Substitutions in an antibody Fv against a UPF0033 domain-containing protein

The starting design was an antibody Fv of 236 residues, modelled against a loop and the neighbouring helices of a UPF0033 domain-containing protein from Gammaproteobacteria. All structures and outcomes described here are computed predictions that have not been tested experimentally.

Target sequence: MSETADPTADAVTVDARDQRCPMPLLLAKRALMGLDPGAVLVVLATDPGSSRDFAAFAAIAGHQVETNYWSEGVLRHLITKGPLNV

Starting design: VH: EVQLVESGGGLVQPGRSLRLSCTASGFTFKDTLMSWVRQAPGKGLEWVAEIIKLEPFIHTEYAESVKGRFTISRDDSKSIVYLQMNSLRTEDTALYYCTRIEFLPHPVLDLYYEAMDVWGKGTTVTVSS VL: DIQMTQSPSSVSASVGDRVTITCRASQSVLKFLNWYQQKPGKAPKLLIYAASILYSGVPSRFSGSGSGTDFTLTISSLQPEDFASYFCQQTHSSRLTFGGGTKVEME

This is the structural model for those sequences.
Amino acid sequence: MSETADPTADAVTVDARDQRCPMPLLLAKRALMGLDPGAVLVVLATDPGSSRDFAAFAAIAGHQVETNYWSEGVLRHLITKGPLNV
Amino acid sequence: EVQLVESGGGLVQPGRSLRLSCTASGFTFKDTLMSWVRQAPGKGLEWVAEIIKLEPFIHTEYAESVKGRFTISRDDSKSIVYLQMNSLRTEDTALYYCTRIEFLPHPVLDLYYEAMDVWGKGTTVTVSS
Amino acid sequence: DIQMTQSPSSVSASVGDRVTITCRASQSVLKFLNWYQQKPGKAPKLLIYAASILYSGVPSRFSGSGSGTDFTLTISSLQPEDFASYFCQQTHSSRLTFGGGTKVEME
């Protein structure tokens, strides 16, 4: 891992911890609407179902997602908005 | 002019079925969390079911008392929420409200909280022999 | 499911009285707690969300407090239009639940 830069340092963050499923996905979808392709959104969630939800959503929408167990009971979803050519 | 209008209530015998409808107007219906809440005569409020479509998912949840018997669905093209009620019991007798669950912001923090901010007037379901 | 217990179930009060209603959750709901007012023959209306935040248009005589399991709704000086039933609701768990309600009626 890179010690010199964190690509998420300036990313928009949605704090969805303690929100019930599927609320983290809804909040993330709303935040992504305001971002350009290639931008990174960070979502914090505690509902374990959020991992499945984000994986399926990203696959359909053309985003990249990486999920890590960030701390005790917290999932960190790193979503890179896909290139939408319209 | 946000409105929710329920219909389809009536008198039915135990074991029969009934379908309720809720027509929404005055707001963007797509991507909203919609819900049914019921109130037995002279009693409190009971949340029944909820639905939101977040492609590729349709999220639904049901109260334990109705799970397996009731089905919530929606038609976004018509802005309608349905509640299909099968195997009705006398304890299902109630006024059924359609509600919108909205995400209200915290005034300072970047947090959101759910609340039922819009209610219809309800439609009455009576289950009796 | 999270059980929500309201007390008292009813209270007789006069205009000008301070009225306090409590709501207790069977397990922590953090701040995910709403209060609704229901007048006879009418649908409920949202008063307070997130335990303490007044919904738009709600008079300042209403206030909410608490977190975790113990919550309070206070009407600082009861007005004639405040005779109604009041319900708490948690939105923390996957299934939403209401308290049993508190009826505030004229003495």
């Amino acid at each position: 891992m890179s010690e010199t830069a964190d690509p998420t340092a300036d990313a928009v963050t949605v704090d969805a911890r303690d929100q019930r499923c599927p609320m983290p996905l809804l909040l993330a979808k709303r935040a992504l609407m305001g971002l350009d392709p290639g931008a990174v959104l960070v979502v914090l969630a505690t509902d374990p179902g959020s991992s499945r939800d984000f994986a399926a959503f990203a696959a359909i929408a053309g985003h990249q997602v990486e999920t890590n167990y960030w701390s005790e009971g917290v999932l960190r979803h790193l979503i890179t908005k896909g290139p939408l050519n319209v | 002019e946000v409105q929710l209008v329920e219909s389809g209530g009536g008198l039915v015998q135990p074991g029969r079925s009934l379908r309720l409808s809720c027509t929404a107007s005055g707001f963007t219906f797509k991507d909203t969390l919609m819900s049914w809440v019921r109130q037995a005569p002279g009693k409190g409020l009971e949340w029944v079911a909820e639905i939101i479509k977040l492609e590729p998912f349709i999220h639904t949840e049901y109260a334990e008392s109705v799970k397996g018997r009731f089905t919530i669905s929606r038609d976004d093209s018509k802005s309608i929420v349905y509640l299909q009620m099968n195997s009705l019991r006398t304890e299902d007798t109630a006024l059924y409200y359609c509600t919108r669950i909205e995400f209200l912001p915290h005034p300072v923090l970047d947090l959101y909280y759910e609340a039922m901010d819009v209610w219809g007037k309800g439609t009455t379901v009576t289950v009796s022999s | 499911d999270i059980q929500m217990t309201q007390s008292p179930s009813s209270v007789s009060a006069s205009v000008g009285d301070r009225v306090t209603i409590t709501c207790r959750a069977s397990q922590s709901v953090l701040k995910f707690l709403n209060w609704y007012q229901q007048k006879p023959g009418k649908a409920p209306k949202l008063l307070i969300y997130a335990a303490s935040i007044l919904y738009s248009g709600v008079p300042s005589r209403f206030s909410g407090s608490g977190s975790g399991t113990d919550f309070t709704l206070t009407i600082s000086s009861l007005q004639p239009e405040d005779f109604a039933s009041y319900f708490c609701q948690q939105t923390h768990s996957s299934r939403l639940t209401f308290g049993g309600g508190t009826k505030v009626e004229m003495e």

The prefixes H: and L: mark the binder's heavy and light chains, and unprefixed residues belong to the target. Numbering is sequential along each chain and does not follow an antibody scheme.

In the target loop, R20 formed salt bridges with H:E50 and H:E114, lay against L:L96 and shared a backbone hydrogen bond with L:S94. L:L30, L:F32 and L:H92 gathered around D18, while H:Y112 made a backbone hydrogen bond to Q19 and touched L27. The remaining contacts were largely hydrophobic. In CDR-H2, H:L54 met L25 and L26, H:P56 met F57 and I60, H:F57 met L25, D53 and A56, and H:H59 met P22. In CDR-H3, H:F103 covered M23 and L26.

Trial 1 introduced H:E114->D in CDR-H3, and the variant was predicted to bind less strongly. Aspartate, one methylene shorter, kept the salt bridge to R20 but no longer packed against it, and the hydrogen bond between L:S94 and R20 disappeared. New contacts of H:I52 with P22 and H:L54 with K29 apparently did not compensate in this background.

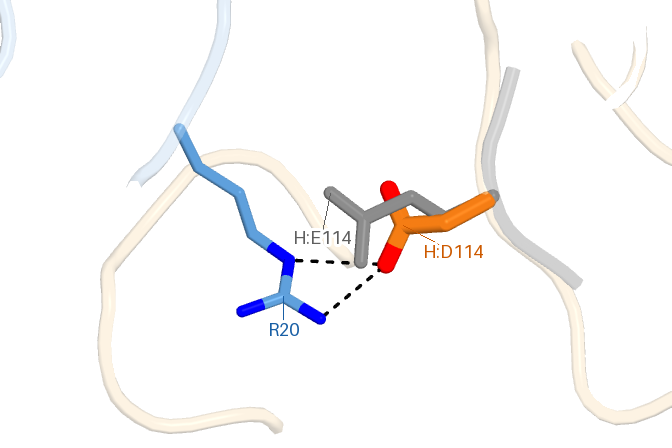
H:E114->D beside target R20, with the old binder laid onto the new pose, the old side chain in gray, the new one in orange and target residues in blue. Each close-up shows one of several predicted models, with close polar atoms joined by dashes; a bond that most other predictions lack is treated as absent in the text.

Trial 2 tested H:Y112->R in CDR-H3; predicted binding was greatly diminished. The tyrosine had linked Q19 in the loop with L27 in the helix. A flexible, charged arginine may be a poor replacement for a ring beside leucine, but the variant could not be placed reliably on the target, so its contacts are unknown.

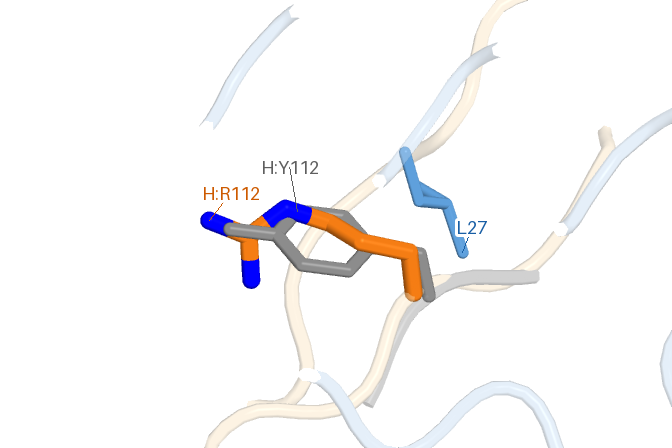
H:Y112->R, shown with target L27.

With H:L54->W in CDR-H2, the binder in trial 3 was expected to hold the target less tightly. Tryptophan retained the leucine's contacts with L25 and L26 and also reached K29. The contacts alone did not explain the decline, although the larger ring may have fitted this helical surface less comfortably.

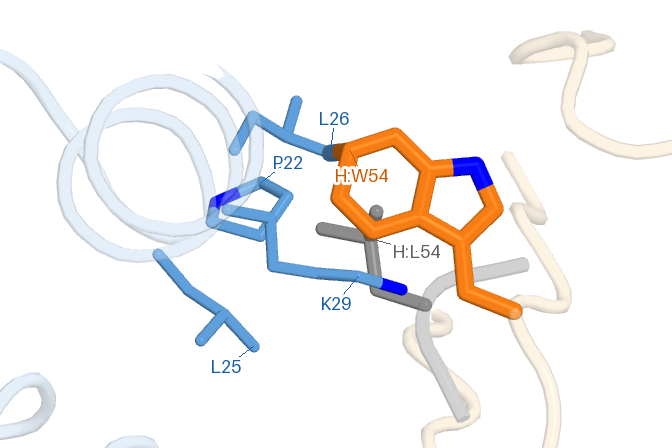
H:L54->W among target P22, L25, L26 and K29.

Trial 4 combined H:F57->R in CDR-H2 with H:E114->W, and the variant was predicted to bind about as strongly as the starting design. H:R57 exchanged aromatic packing for a salt bridge to D53, close to the like charge of R52. H:W114 gave up R20, hydrogen-bonded to Q19 and covered M23, L26 and L27. H:F103 moved from M23 and L26 to R30, and the L:S94 hydrogen bond was lost. Gains and losses may have cancelled, and neither substitution was kept.

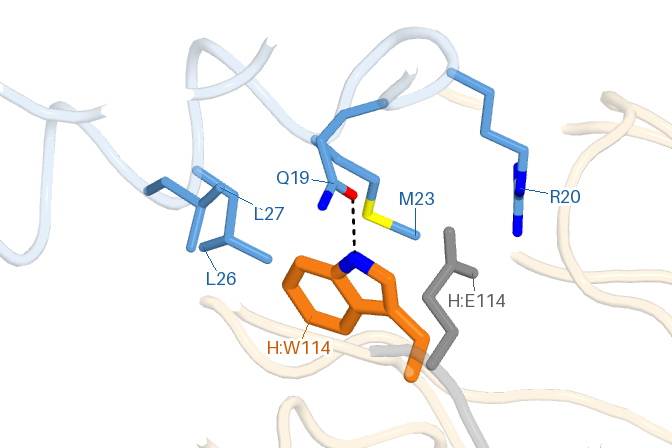
H:E114->W with target Q19, R20, M23, L26 and L27.

Trial 5 paired H:E114->R with L:S94->F in CDR-L3; computed binding was sharply reduced. Both original residues had engaged R20, and no dependable binding arrangement emerged without them. Repulsion between the new arginine and R20 is a plausible cause, but its effect could not be separated from that of the bulky phenylalanine.

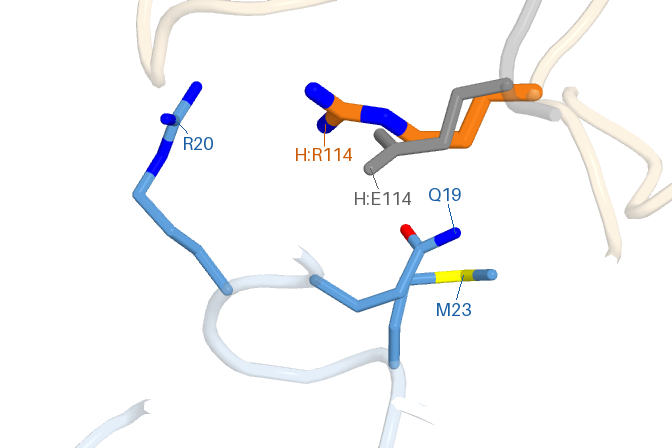
H:E114->R with target Q19, R20 and M23.

With L:S93->D in CDR-L3, the binder in trial 6 was modelled as binding about as tightly as before. Serine and aspartate both only grazed R20, so the added charge gained no salt bridge. New contacts of H:I52 with P22 and H:F57 with target F57 brought no clear benefit, and the starting design remained the best design so far.

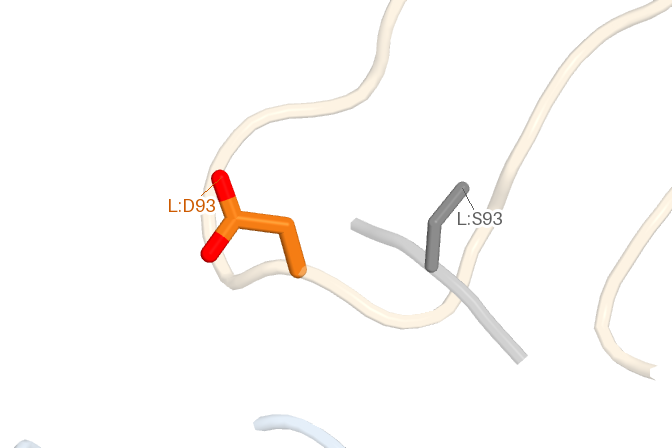
L:S93->D, with no target residue near enough to be drawn.

The L:S94->K variant of trial 7 was predicted to bind more strongly. Lysine kept the backbone hydrogen bond to R20 and added no contact of its own. The gains lay in CDR-H3, where H:E102 formed a salt bridge with R30 and H:F103 reached L27, suggesting an indirect effect on how the Fv sat. This variant became the best design so far.

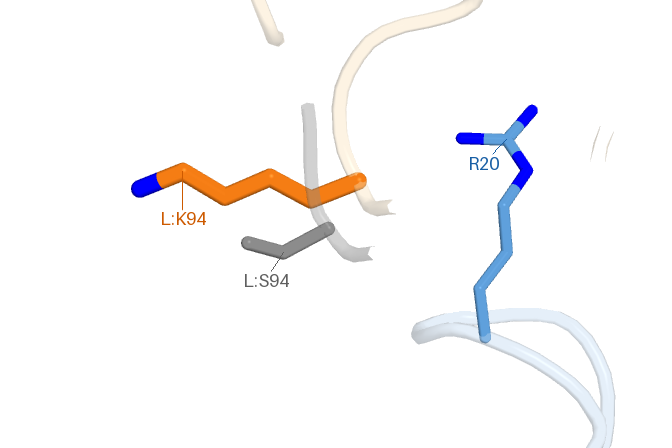
L:S94->K beside target R20.

Trial 8 tested L:L96->Y in CDR-L3; predicted binding fell steeply. Tyrosine packed against R20 as leucine had and added a hydrogen bond to it. However, H:E114 lost its packing on R20, and the backbone hydrogen bond passed from L:K94 to L:S93. The larger side chain may have disturbed the arrangement around the arginine.

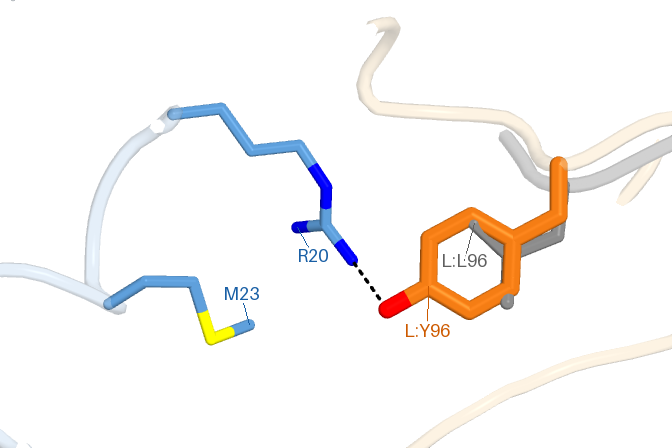
L:L96->Y with target R20 and M23.

With H:E102->Y in CDR-H3 and L:S93->D, the binder in trial 9 was expected to bind less tightly. H:Y102 found no stable contact to replace the R30 salt bridge, and L:D93 stayed at the fringe of R20. The salt bridge from H:D31 to K29 and the contact of H:F103 with L27 also vanished, while H:E55 gained a backbone hydrogen bond to K29 and H:P56 shifted from A56 to F57. Because L:S93->D had been neutral earlier, the tyrosine was the likelier cause, although it was not tested alone.

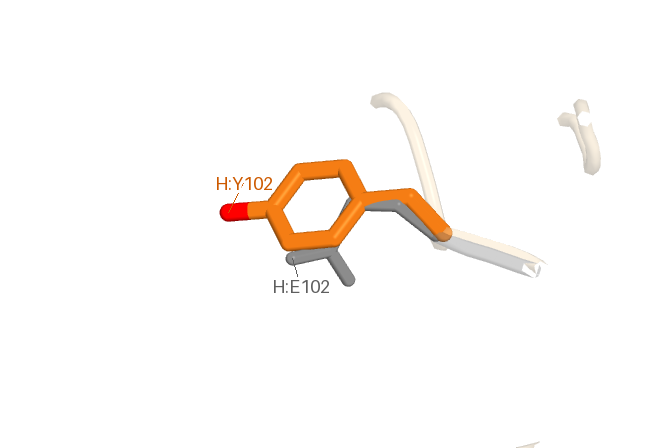
H:E102->Y, with the old binder laid onto the new pose and no target residue near enough to be drawn.

Trial 10 made H:F57->R alone, and the variant was predicted to bind about as strongly as the best design so far. The Fv adopted a different pose, in which arginine hydrogen-bonded to the backbone of D15 instead of resting on L25, D53 and A56. The result therefore said little about arginine at the original site, and the substitution was not kept.

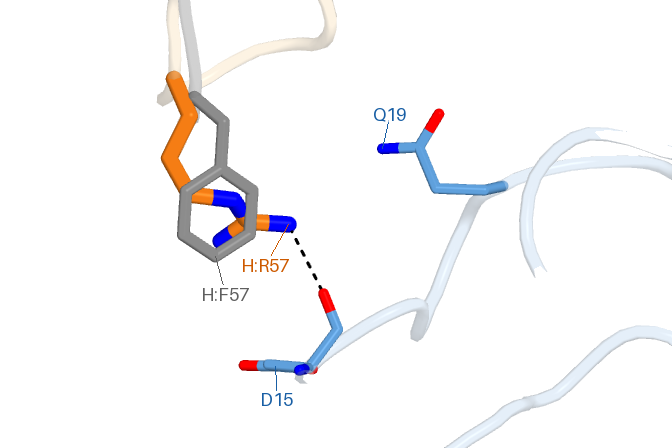
H:F57->R with target D15 and Q19, the old binder being laid onto the new pose.

Trial 11 combined H:P56->E in CDR-H2 with H:E114->D; computed binding was enhanced. H:E56 kept the proline's contact with I60 but not with A56. H:D114 retained the R20 salt bridge and the M23 contact while losing its packing on R20. Elsewhere, H:L33 met P22 and H:L54 extended to K29 and F57, whereas H:E102, H:F103 and H:L111 lost R30, L27 and D15, respectively. Since H:E114->D alone had been unfavorable in trial 1, its effect may depend on the surrounding sequence, or H:P56->E may have outweighed it. Both substitutions were carried forward.

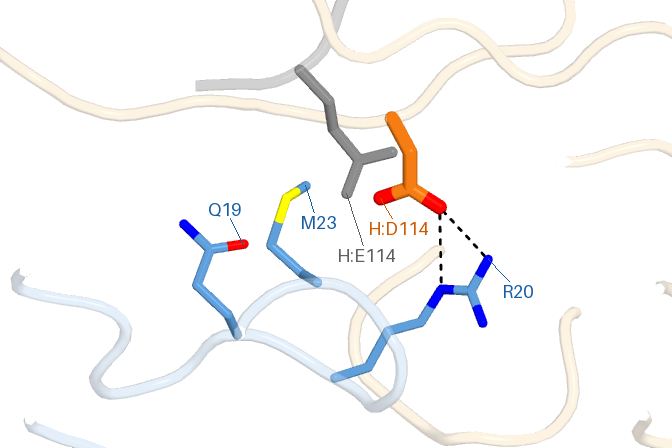
H:E114->D with target Q19, R20 and M23.

With L:L96->Y on this new background, the binder in trial 12 was modelled as binding less tightly. Tyrosine again added a hydrogen bond to R20, but H:L33 lost P22 and H:H59 lost C21. Two unfavorable results suggested that the smaller leucine lets the target loop settle better against the binder.

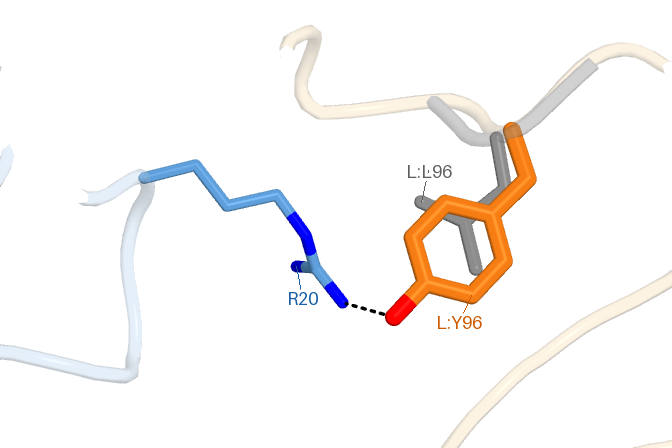
L:L96->Y beside target R20.

The trial 13 variant, carrying H:E50->D in CDR-H2 and L:S93->G, was predicted to bind far less strongly. H:D50 still formed a salt bridge with R20, and L:G93 remained peripheral. H:L33 moved from P22 to M23, H:Y112 lost M23, and H:E102 and H:F103 regained R30 and L27. These exchanges did not account for so large a decline. The shorter acid may have strained the fit around R20, or glycine may have loosened CDR-L3.

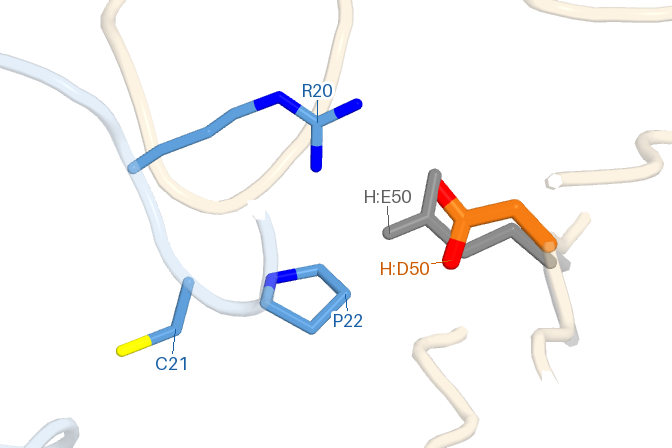
H:E50->D with target R20, C21 and P22.

Trial 14 tested H:F103->P in CDR-H3; predicted binding improved. Although smaller than phenylalanine, proline kept M23 and L26 and also touched L27 and R30. H:E102 recovered its salt bridge to R30 and H:L111 its contact with D15, while H:Y112 lost M23. The compact, rigid ring may have allowed the loop to lie closer along the helix. This variant became the best design so far.

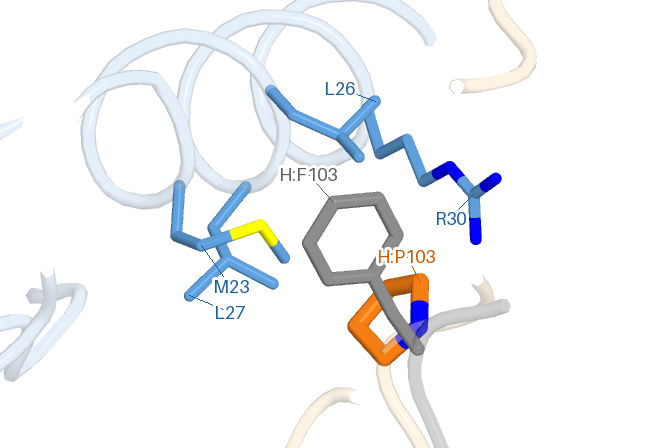
H:F103->P with target M23, L26, L27 and R30.

With H:L33->F in CDR-H1, the binder in trial 15 was expected to hold the target less tightly. Leucine had touched only P22, whereas phenylalanine also reached R20 and M23. At the same time H:I52 lost P22 and H:H59 lost C21, suggesting that the ring gained its contacts by crowding out its neighbours.

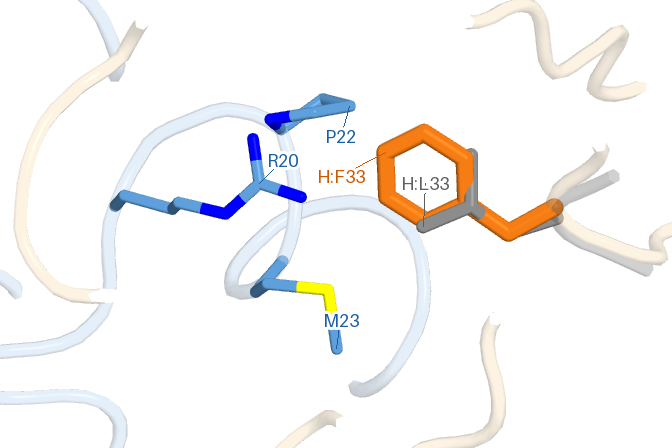
H:L33->F with target R20, P22 and M23.

The L:F32->Y variant of trial 16 was predicted to bind about as strongly as the best design so far. Either ring at this CDR-L1 position lay against D18 and Q19, and the added hydroxyl made no new hydrogen bond to the target. Phenylalanine was retained.

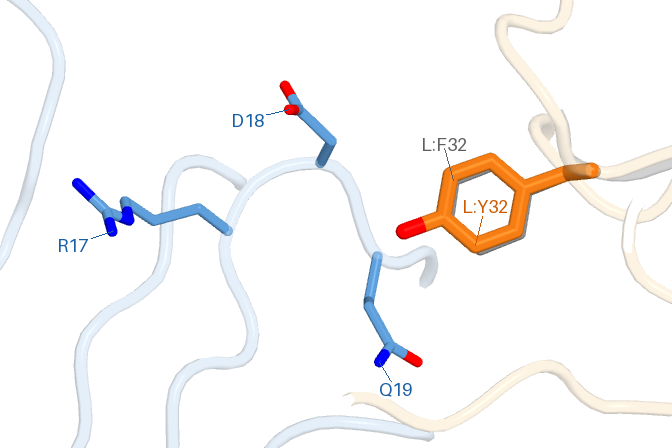
L:F32->Y with target R17, D18 and Q19.

Trial 17 paired H:L54->S with L:K94->H; computed binding was greatly diminished. H:L54 had contacted L25, L26, K29 and F57, whereas serine scarcely reached K29. H:E55 lost its packing and salt bridge with K29, although H:E56 gained a bridge to K29 and a contact with F57. L:K94 had by now only marginal contact with R20, as did the histidine with R20 and D47. Lost hydrophobic packing was the likelier cause, but neither substitution was isolated.

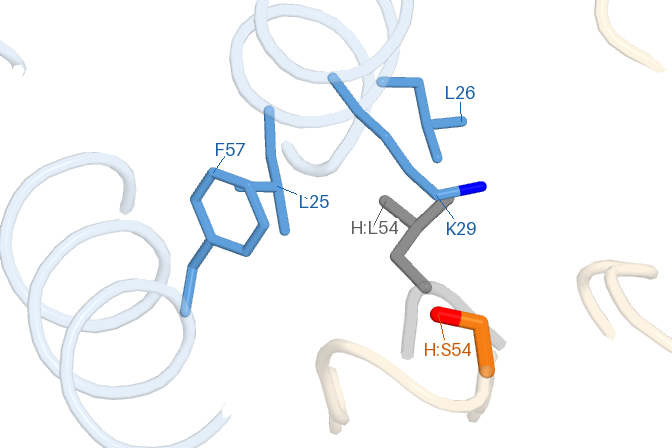
H:L54->S with target L25, L26, K29 and F57.

With H:E102->T, the binder in trial 18 was modelled as binding about as tightly as before, and the substitution was not kept. Threonine lost the R30 salt bridge and made no lasting contact in its place. That bridge thus seemed dispensable here, and its loss alone may not explain trial 9.

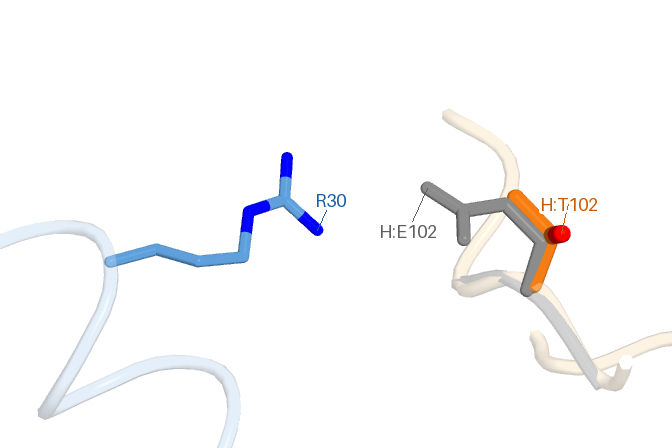
H:E102->T with target R30.

The best design overall came from trial 14 and carried H:P56->E, H:F103->P, H:E114->D and L:S94->K. It was predicted to bind far more strongly than the starting design, and its interface was modelled with confidence.

Final design: VH: EVQLVESGGGLVQPGRSLRLSCTASGFTFKDTLMSWVRQAPGKGLEWVAEIIKLEEFIHTEYAESVKGRFTISRDDSKSIVYLQMNSLRTEDTALYYCTRIEPLPHPVLDLYYDAMDVWGKGTTVTVSS VL: DIQMTQSPSSVSASVGDRVTITCRASQSVLKFLNWYQQKPGKAPKLLIYAASILYSGVPSRFSGSGSGTDFTLTISSLQPEDFASYFCQQTHSKRLTFGGGTKVEME

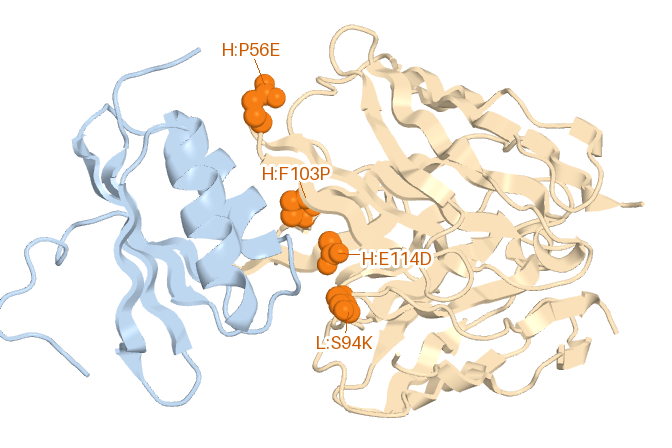
The whole final complex, with the target in pale blue, the binder in pale orange and the side chains that differ from the start as orange spheres.

At the target loop, the predictions favored two acids against R20, glutamate at H:50 and aspartate at H:114, with leucine at L:96 alongside. The aspartate was favored only in designs that also had H:E56 and L:K94, and that lysine seemed to act indirectly. Q19 and L27 were bridged by H:Y112, and D18 and Q19 accepted either phenylalanine or tyrosine at L:32. From P22 across the helical surface, the predictions favored nonpolar side chains of moderate size: leucine at H:33 and H:54, and proline at H:103. H:D31 and H:E55 supplied salt bridges to K29 but were not varied, whereas H:E102 tolerated threonine and H:F57 tolerated arginine with a change of pose.

The predictions disfavored larger aromatic residues at H:33, H:54 and L:96, even though each added local contacts, and they strongly disfavored arginine at H:112. Arginine at H:114, aspartate at H:50 and serine at H:54 also belonged to variants with large predicted losses, although each was tested only alongside a second substitution. Overall, the modelled interface favored side chains that fitted with their neighbours over those that simply reached more of the target.